# A nanobody against a YafQ family toxin

The target was a YafQ family toxin from a type II toxin-antitoxin system of Weissella. Its site spanned helices, strands and loops, mixing acidic side chains with aromatic rings.

Target sequence: MYEIKFSKRFLKDIDNLQFDFNLSQQEIRMAKNEIFDAVDMLAENGTLPAEYFDHELKERPWVGFNEFHVFSDLLVVYFRIDAKQRIRMVRIRNHSNLRQGEE

Starting nanobody: EVQLVESGGGLVQPGGSLRLSCAASGYTFSLLIMGWYRQAPGKGREFVAAIDPVGLPAYADSVKGRFTISRDNSKNTVYLQMNSLRAEDTAVYYCAAWRGINSPQRYWGQGTQVTVSS

Computed backbone of the complex, before any changes:
């Protein structure tokens, strides 16, 4: 069973879903539920079903982080420290993130 | 509402290949995750493969290395290339489309039978 830590930025991303994504209020509620359902599976199993597209990121600045889908364009970034059985939830992003701090 | 129509199923010998197709209409195809599930008689429907809007695939462990999912946005179609088929791959294969993994708005095709038998 993994210990889950939530970064302040992740919690801020949760609060800002309506501003950062083109989602209805109903879709926002569904996304939050699905995000925390996925977090529960990570805590219990350390892994996710294949349908989440969980994979290791290979490009800076995210080398060594993992990412999975909740919606087709709503992606959750986390970092795992298997030796400590700890997972840190880091960010929520979309595929094209030009306005959100990237150049 | 999304409409999904599968084709390409049939009877094939062990070790053979089939290519399934699923044509989608009624929604913007490029916004959807597209995928395949299968159901053998007396069993539940199980995940086979999916492909996200930008082409990232995911596979069930039982089919990795044998099946390949792809999509063609110009034809609003998703494909499942099935190689090295085994008897245990026998099932009705269903195309599916969705935006969220547990979304009530998941759409299903009518299914196409794949039978692997000597």

Residues are numbered sequentially along each chain, without an antibody numbering scheme. All structures here were modeled, so every effect on binding is a prediction rather than a measurement.

Initially, the binder's CDR1 touched target F53 and S72, while CDR2 lay against target F53, H55, H69, S72 and H95. CDR3 reached target E27, M30, E34, Y52 and S72. Each variant carried swaps in the binder and was compared with the baseline, the best design up to that point.

## CDR2 and CDR3 along the site

The swaps D52Q, V54A and R99Y together were predicted to diminish binding. Binder D52 had hydrogen-bonded to target H69 and H95, V54 had rested on H95, and R99 had formed a salt bridge with target E27. The variant could not be placed reliably, perhaps because it gave up those charged side chains.

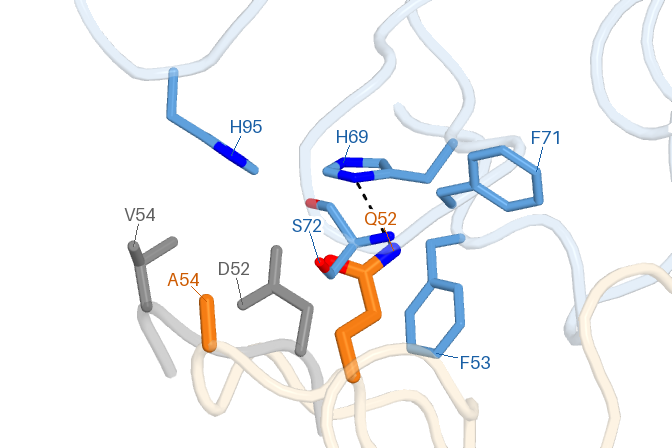
D52Q and V54A near target F53, H69 and H95, with old side chains in gray, new ones in orange and target residues in blue. Only one of the repeated predictions is pictured each time, with dashes for its possible hydrogen bonds; only those that persist from model to model count as bonds in the text.

With I101V and N102K, predicted affinity was higher, and this became the baseline. Both old residues had made backbone hydrogen bonds to target E34, and I101 had touched target Y52. The smaller V101 nestled among target E51, Y52, H69 and V70, pairing its backbone with V70, while K102 lay against target E34 and Y52. Valine may have let the loop sit closer, and lysine plausibly suited the acidic surroundings.

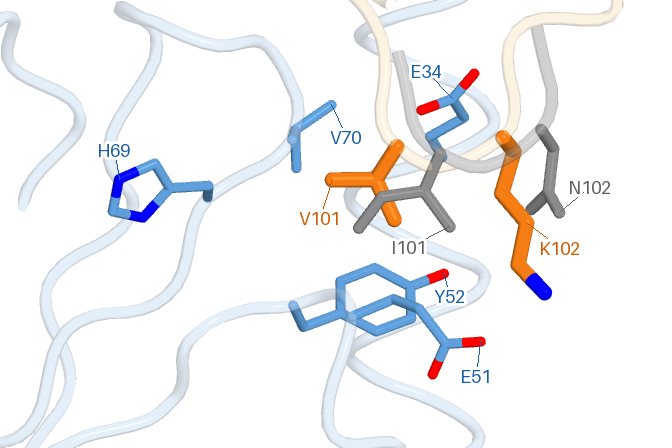
I101V and N102K with target E34, E51, Y52, H69 and V70.

V54T alone was predicted to stabilize the complex and was carried forward. Both side chains packed against target H95, so the contacts did not explain the gain. Threonine keeps valine's shape but adds a hydroxyl, which may be more comfortable beside histidine.

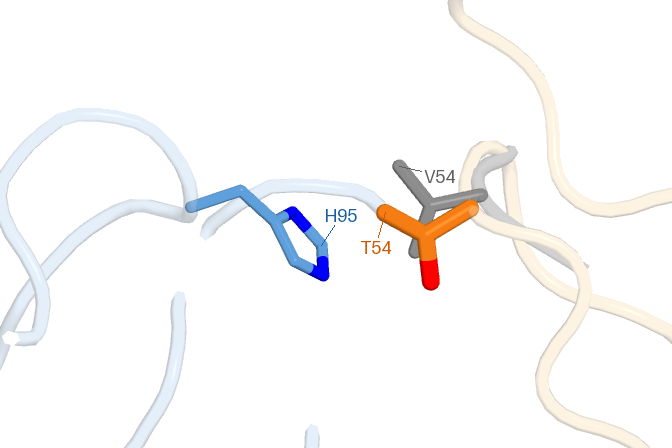
V54T beside target H95.

Combining P53I, G55D and G100I lowered predicted affinity. Binder I53 extended proline's contact with target S72 to D73 and H95, and I100 packed against target M30 and F71, where glycine had only grazed the surface. Position 55 made no lasting contact either way. Binder D52, however, lost its hydrogen bond to target H95, which may have outweighed the added packing.

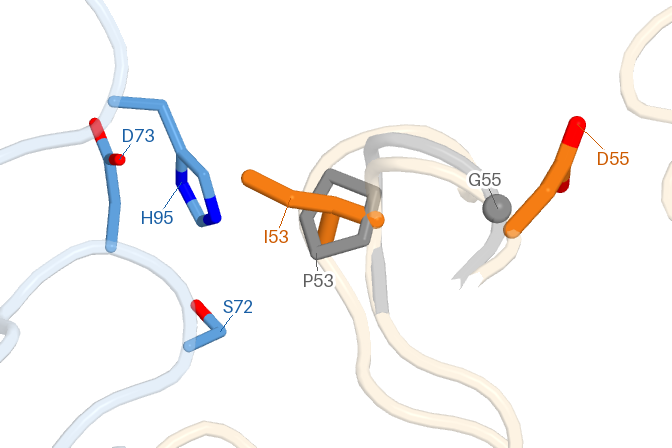
P53I and G55D near target S72, D73 and H95.

L32F with D52E was predicted to destabilize the complex severely. Position 32 only brushed target S72 before and after. The longer E52 kept the hydrogen bond to target H69 but not to H95, while binder R99 lost its salt bridge and V101 lost packing on target H69 and V70. The extra reach of glutamate may have displaced the binder, though L32F could also have contributed.

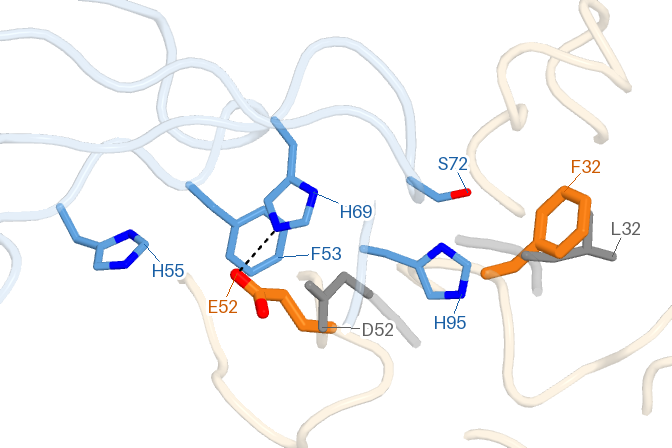
D52E and L32F near target F53, H69, S72 and H95.

## CDR3 and the loop around target S72

Predicted affinity was far lower with G100I, S103P and Q105N. The original residues had made little or no contact, and the variant yielded no dependable model of the complex. A change in loop shape, perhaps from the rigid proline, was a possible cause.

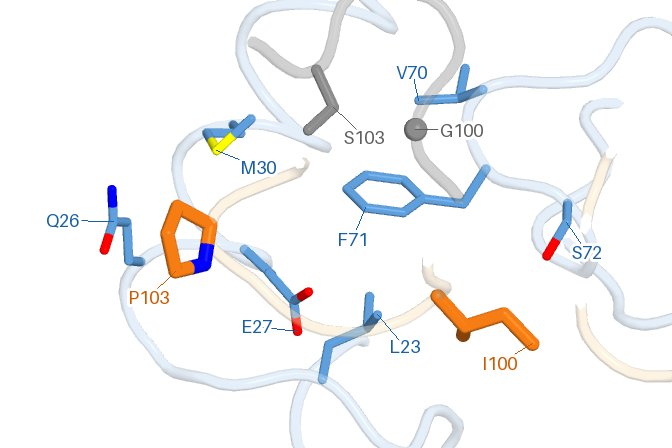
G100I and S103P laid onto the baseline pose, near target E27, M30, V70 and F71.

L31D, G100I and R106K were predicted to boost binding, and all three entered the baseline. Binder D31 kept leucine's backbone hydrogen bond to target S72, and position 106 stayed clear of the target. I100 again packed against target M30 and F71, although binder K102 left target E34. Covering that hydrophobic patch was an appealing explanation, but the swaps were not separated, and G100I had also appeared in variants that fared worse.

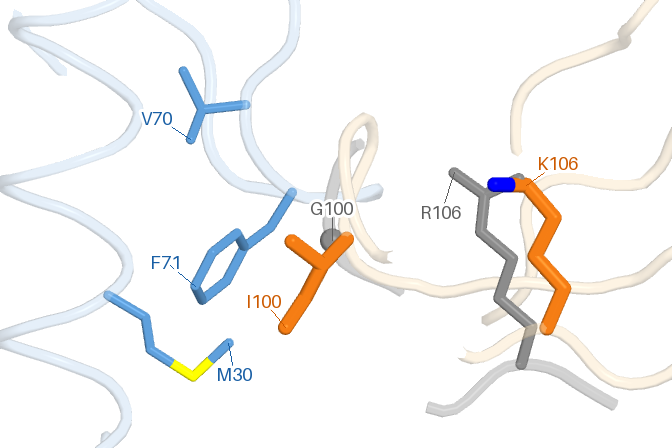
G100I and R106K, with target M30, V70 and F71.

P53I by itself left predicted affinity about the same, so proline stayed. Isoleucine again reached beyond target S72 to D73 and H95. Hydrophobic bulk probably earned little against these polar residues.

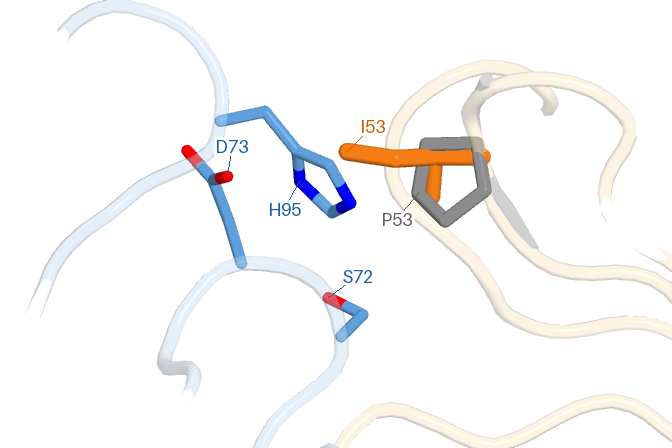
P53I beside target S72, D73 and H95.

P53I together with S103P and P104A was predicted to diminish binding. Binder I53 made the same added contacts, and positions 103 and 104 had no steady contact before or after. Binder Y37 gained a hydrogen bond to target E51, but K102 came away from target Y52, suggesting that moving the proline had reshaped CDR3.

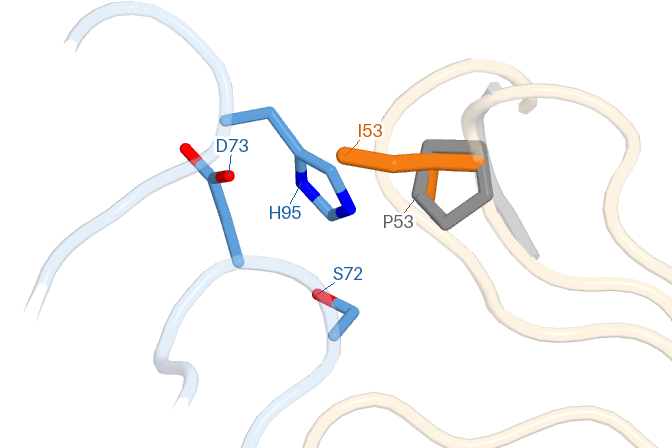
P53I with target S72, D73 and H95.

Pairing M34L with S103P lowered predicted affinity sharply. Neither original residue held a steady contact, yet no reliable binding arrangement emerged. The effect was presumably indirect, through the nanobody's internal packing or loop shape.

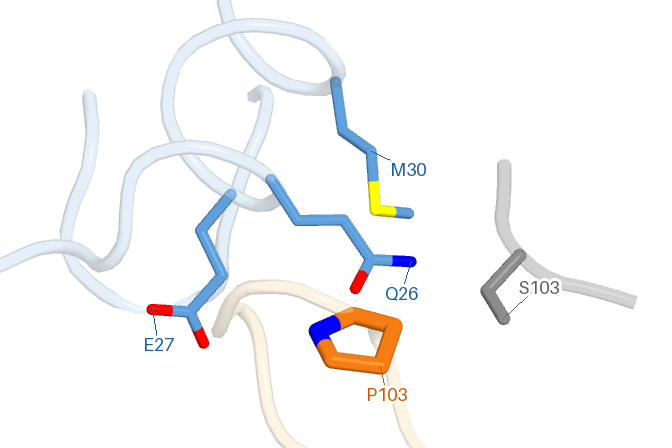
S103P laid onto the baseline pose, near target Q26, E27 and M30.

## CDR1 and CDR2 around target F53

D31E and L56V were predicted to destabilize the complex greatly. Binder E31 preserved the backbone hydrogen bond to target S72. L56 had spanned target F53 and H55, whereas the shorter valine reached only H55, and binder D52 lost its bond to target H95. Reduced cover of the F53 ring was a likely cost, though L56V was not tested alone.

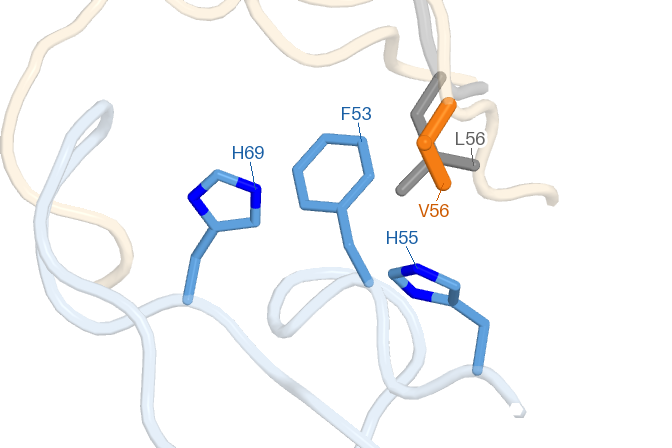
L56V near target F53, H55 and H69.

With P53I and P104A, predicted affinity was essentially unchanged, and the baseline stood. Binder I53 again added target D73 and H95, while position 104 remained off the target. This variant differed from the earlier P53I, S103P and P104A combination only in keeping S103, which implicated proline at 103 in that loss.

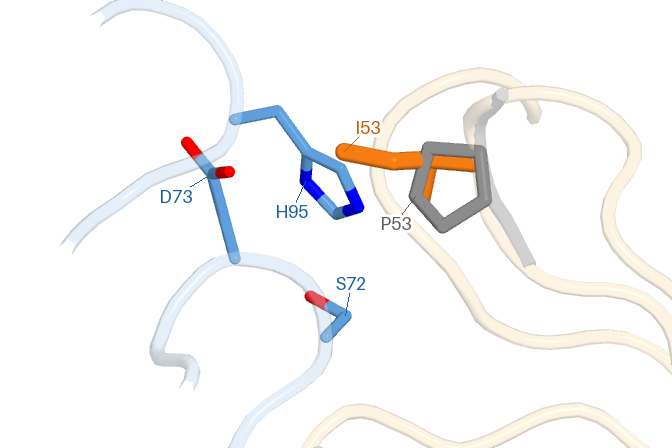
P53I against target S72, D73 and H95.

The single swap I33V was predicted to diminish binding drastically. Isoleucine had bridged target F53 and S72, but valine touched only F53. Binder D52 also lost its bond to target H95, and V101 lost packing on target H69 and V70. Despite new contacts elsewhere, removing one methyl group apparently unsettled the neighboring loops.

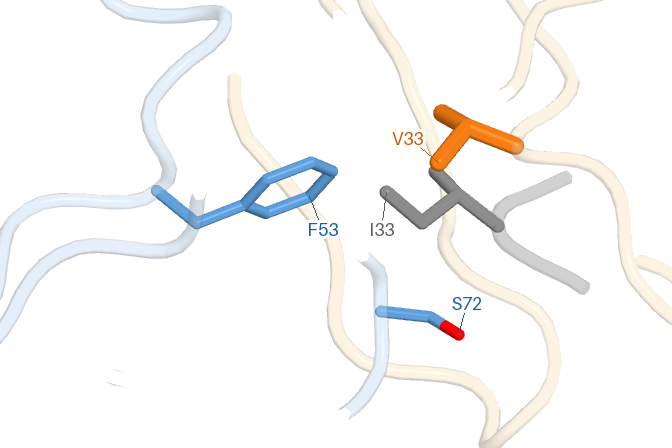
I33V beside target F53 and S72.

## CDR2 and CDR3 near target H69 and E27

D52Q with R99Q gave a much lower predicted affinity and no trustworthy placement. Glutamine can form hydrogen bonds, but it lacks both the charge that D52 had presented to target H69 and H95 and the charge that R99 had paired with target E27. Either loss could have been responsible.

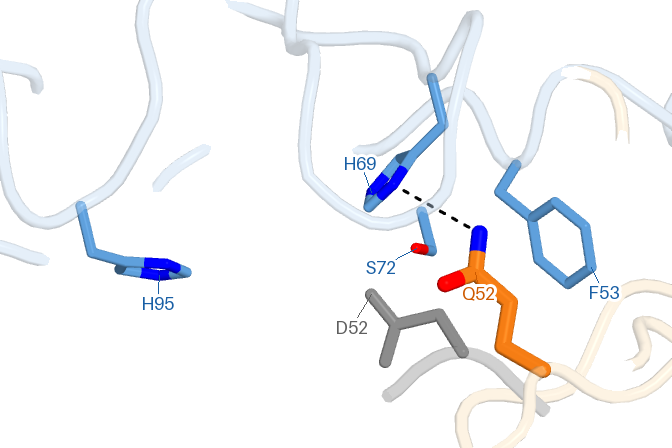
D52Q near target F53, H69, S72 and H95.

V101F alone was predicted to destabilize the complex strongly. Valine had fitted among target E51, Y52, H69 and V70, whereas the phenylalanine variant could not be positioned with confidence. The ring was probably too large for that space.

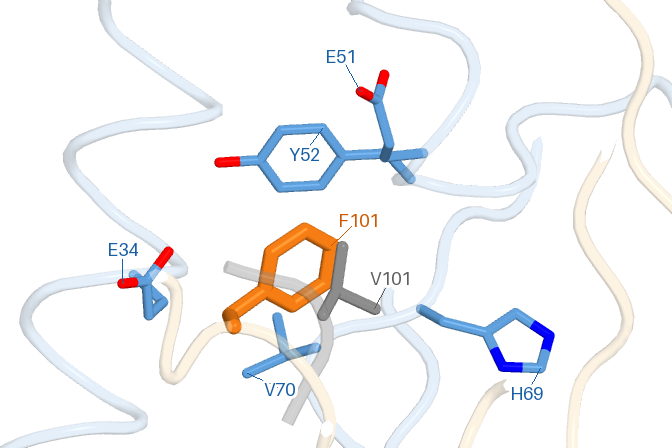
V101F among target E34, E51, Y52, H69 and V70.

Predicted affinity also fell steeply with A50P, P53V and V101M, which gave no credible model of the complex. Binder A50 had touched target F53, and P53 had touched target S72. Methionine may have crowded valine's niche, but proline at 50 could equally have distorted the binder's strand.

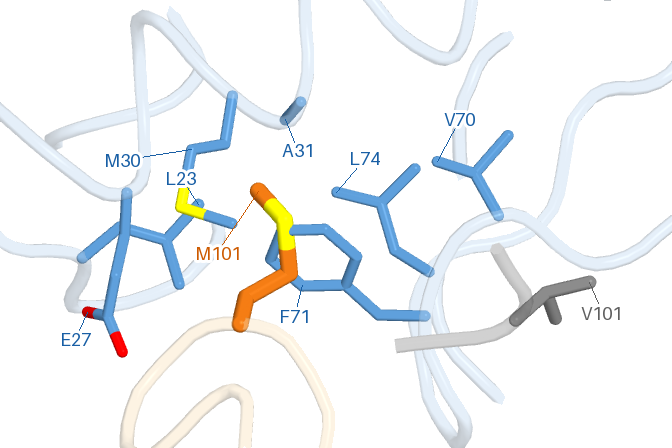
V101M laid onto the baseline pose, near target M30, V70, F71 and L74.

K102N, which restored the starting residue, was predicted to diminish binding. Asparagine kept lysine's packing on target Y52 and added hydrogen bonds to target E34 and Y52, so the contacts did not account for the decline. Lysine's positive charge may have helped near the acidic surface even without a salt bridge.

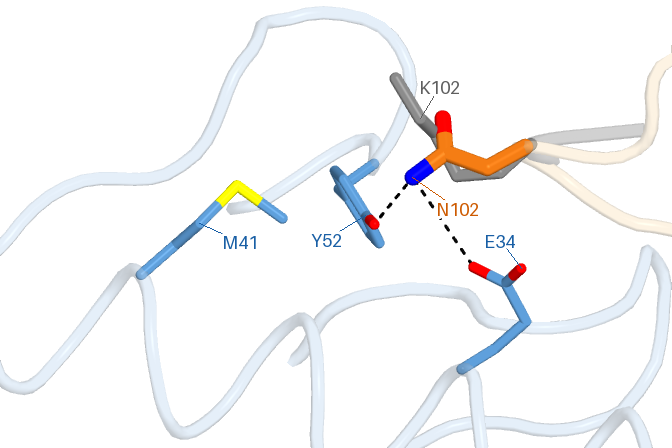
K102N near target E34, M41 and Y52.

P57I and R99Y made predicted affinity far lower, leaving the binder's position uncertain. Binder P57 had only skimmed target F53, whereas R99 had paired with target E27 and bonded through its backbone to target S72. Losing the salt bridge was a plausible cause, although R99 was never changed alone.

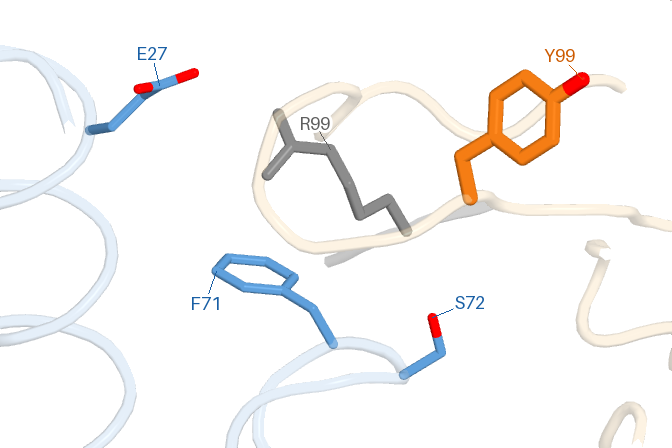
R99Y near target E27, F71 and S72.

## The whole interface

The best design carried L31D, V54T, G100I, I101V, N102K and R106K. Its predicted affinity was far higher than that of the starting nanobody, and its modeled interface was moderately confident.

Final nanobody: EVQLVESGGGLVQPGGSLRLSCAASGYTFSDLIMGWYRQAPGKGREFVAAIDPTGLPAYADSVKGRFTISRDNSKNTVYLQMNSLRAEDTAVYYCAAWRIVKSPQKYWGQGTQVTVSS

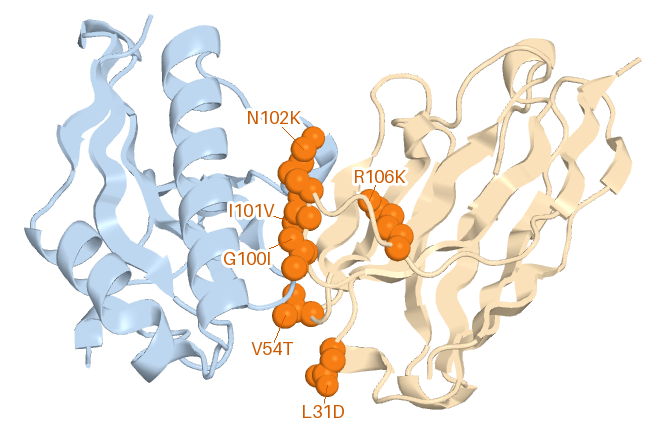
The final complex, with the target in pale blue, the binder in pale orange and side chains that differ from the start as orange spheres.

The predictions favored aliphatic side chains of closely matched size: binder I33 and L56 around target F53, and a compact V101 against target Y52, H69 and V70. I100 over target M30 and F71 belonged to the best design, though its own contribution remained unresolved.

Among polar residues, they favored a short acid at binder 52 for target H69 and H95, threonine at 54 beside H95, arginine at 99 opposite target E27, and lysine at 102 against target Y52. Binder position 53 tolerated isoleucine without benefit.

The changes to avoid were shortening binder 33, enlarging 101 and placing proline at 103. On evidence from combined swaps only, the predictions also argued against shortening 56 or replacing D52 or R99. Added contacts did not reliably raise predicted affinity, whereas every variant modeled without the hydrogen bond from binder 52 to target H95 fared worse.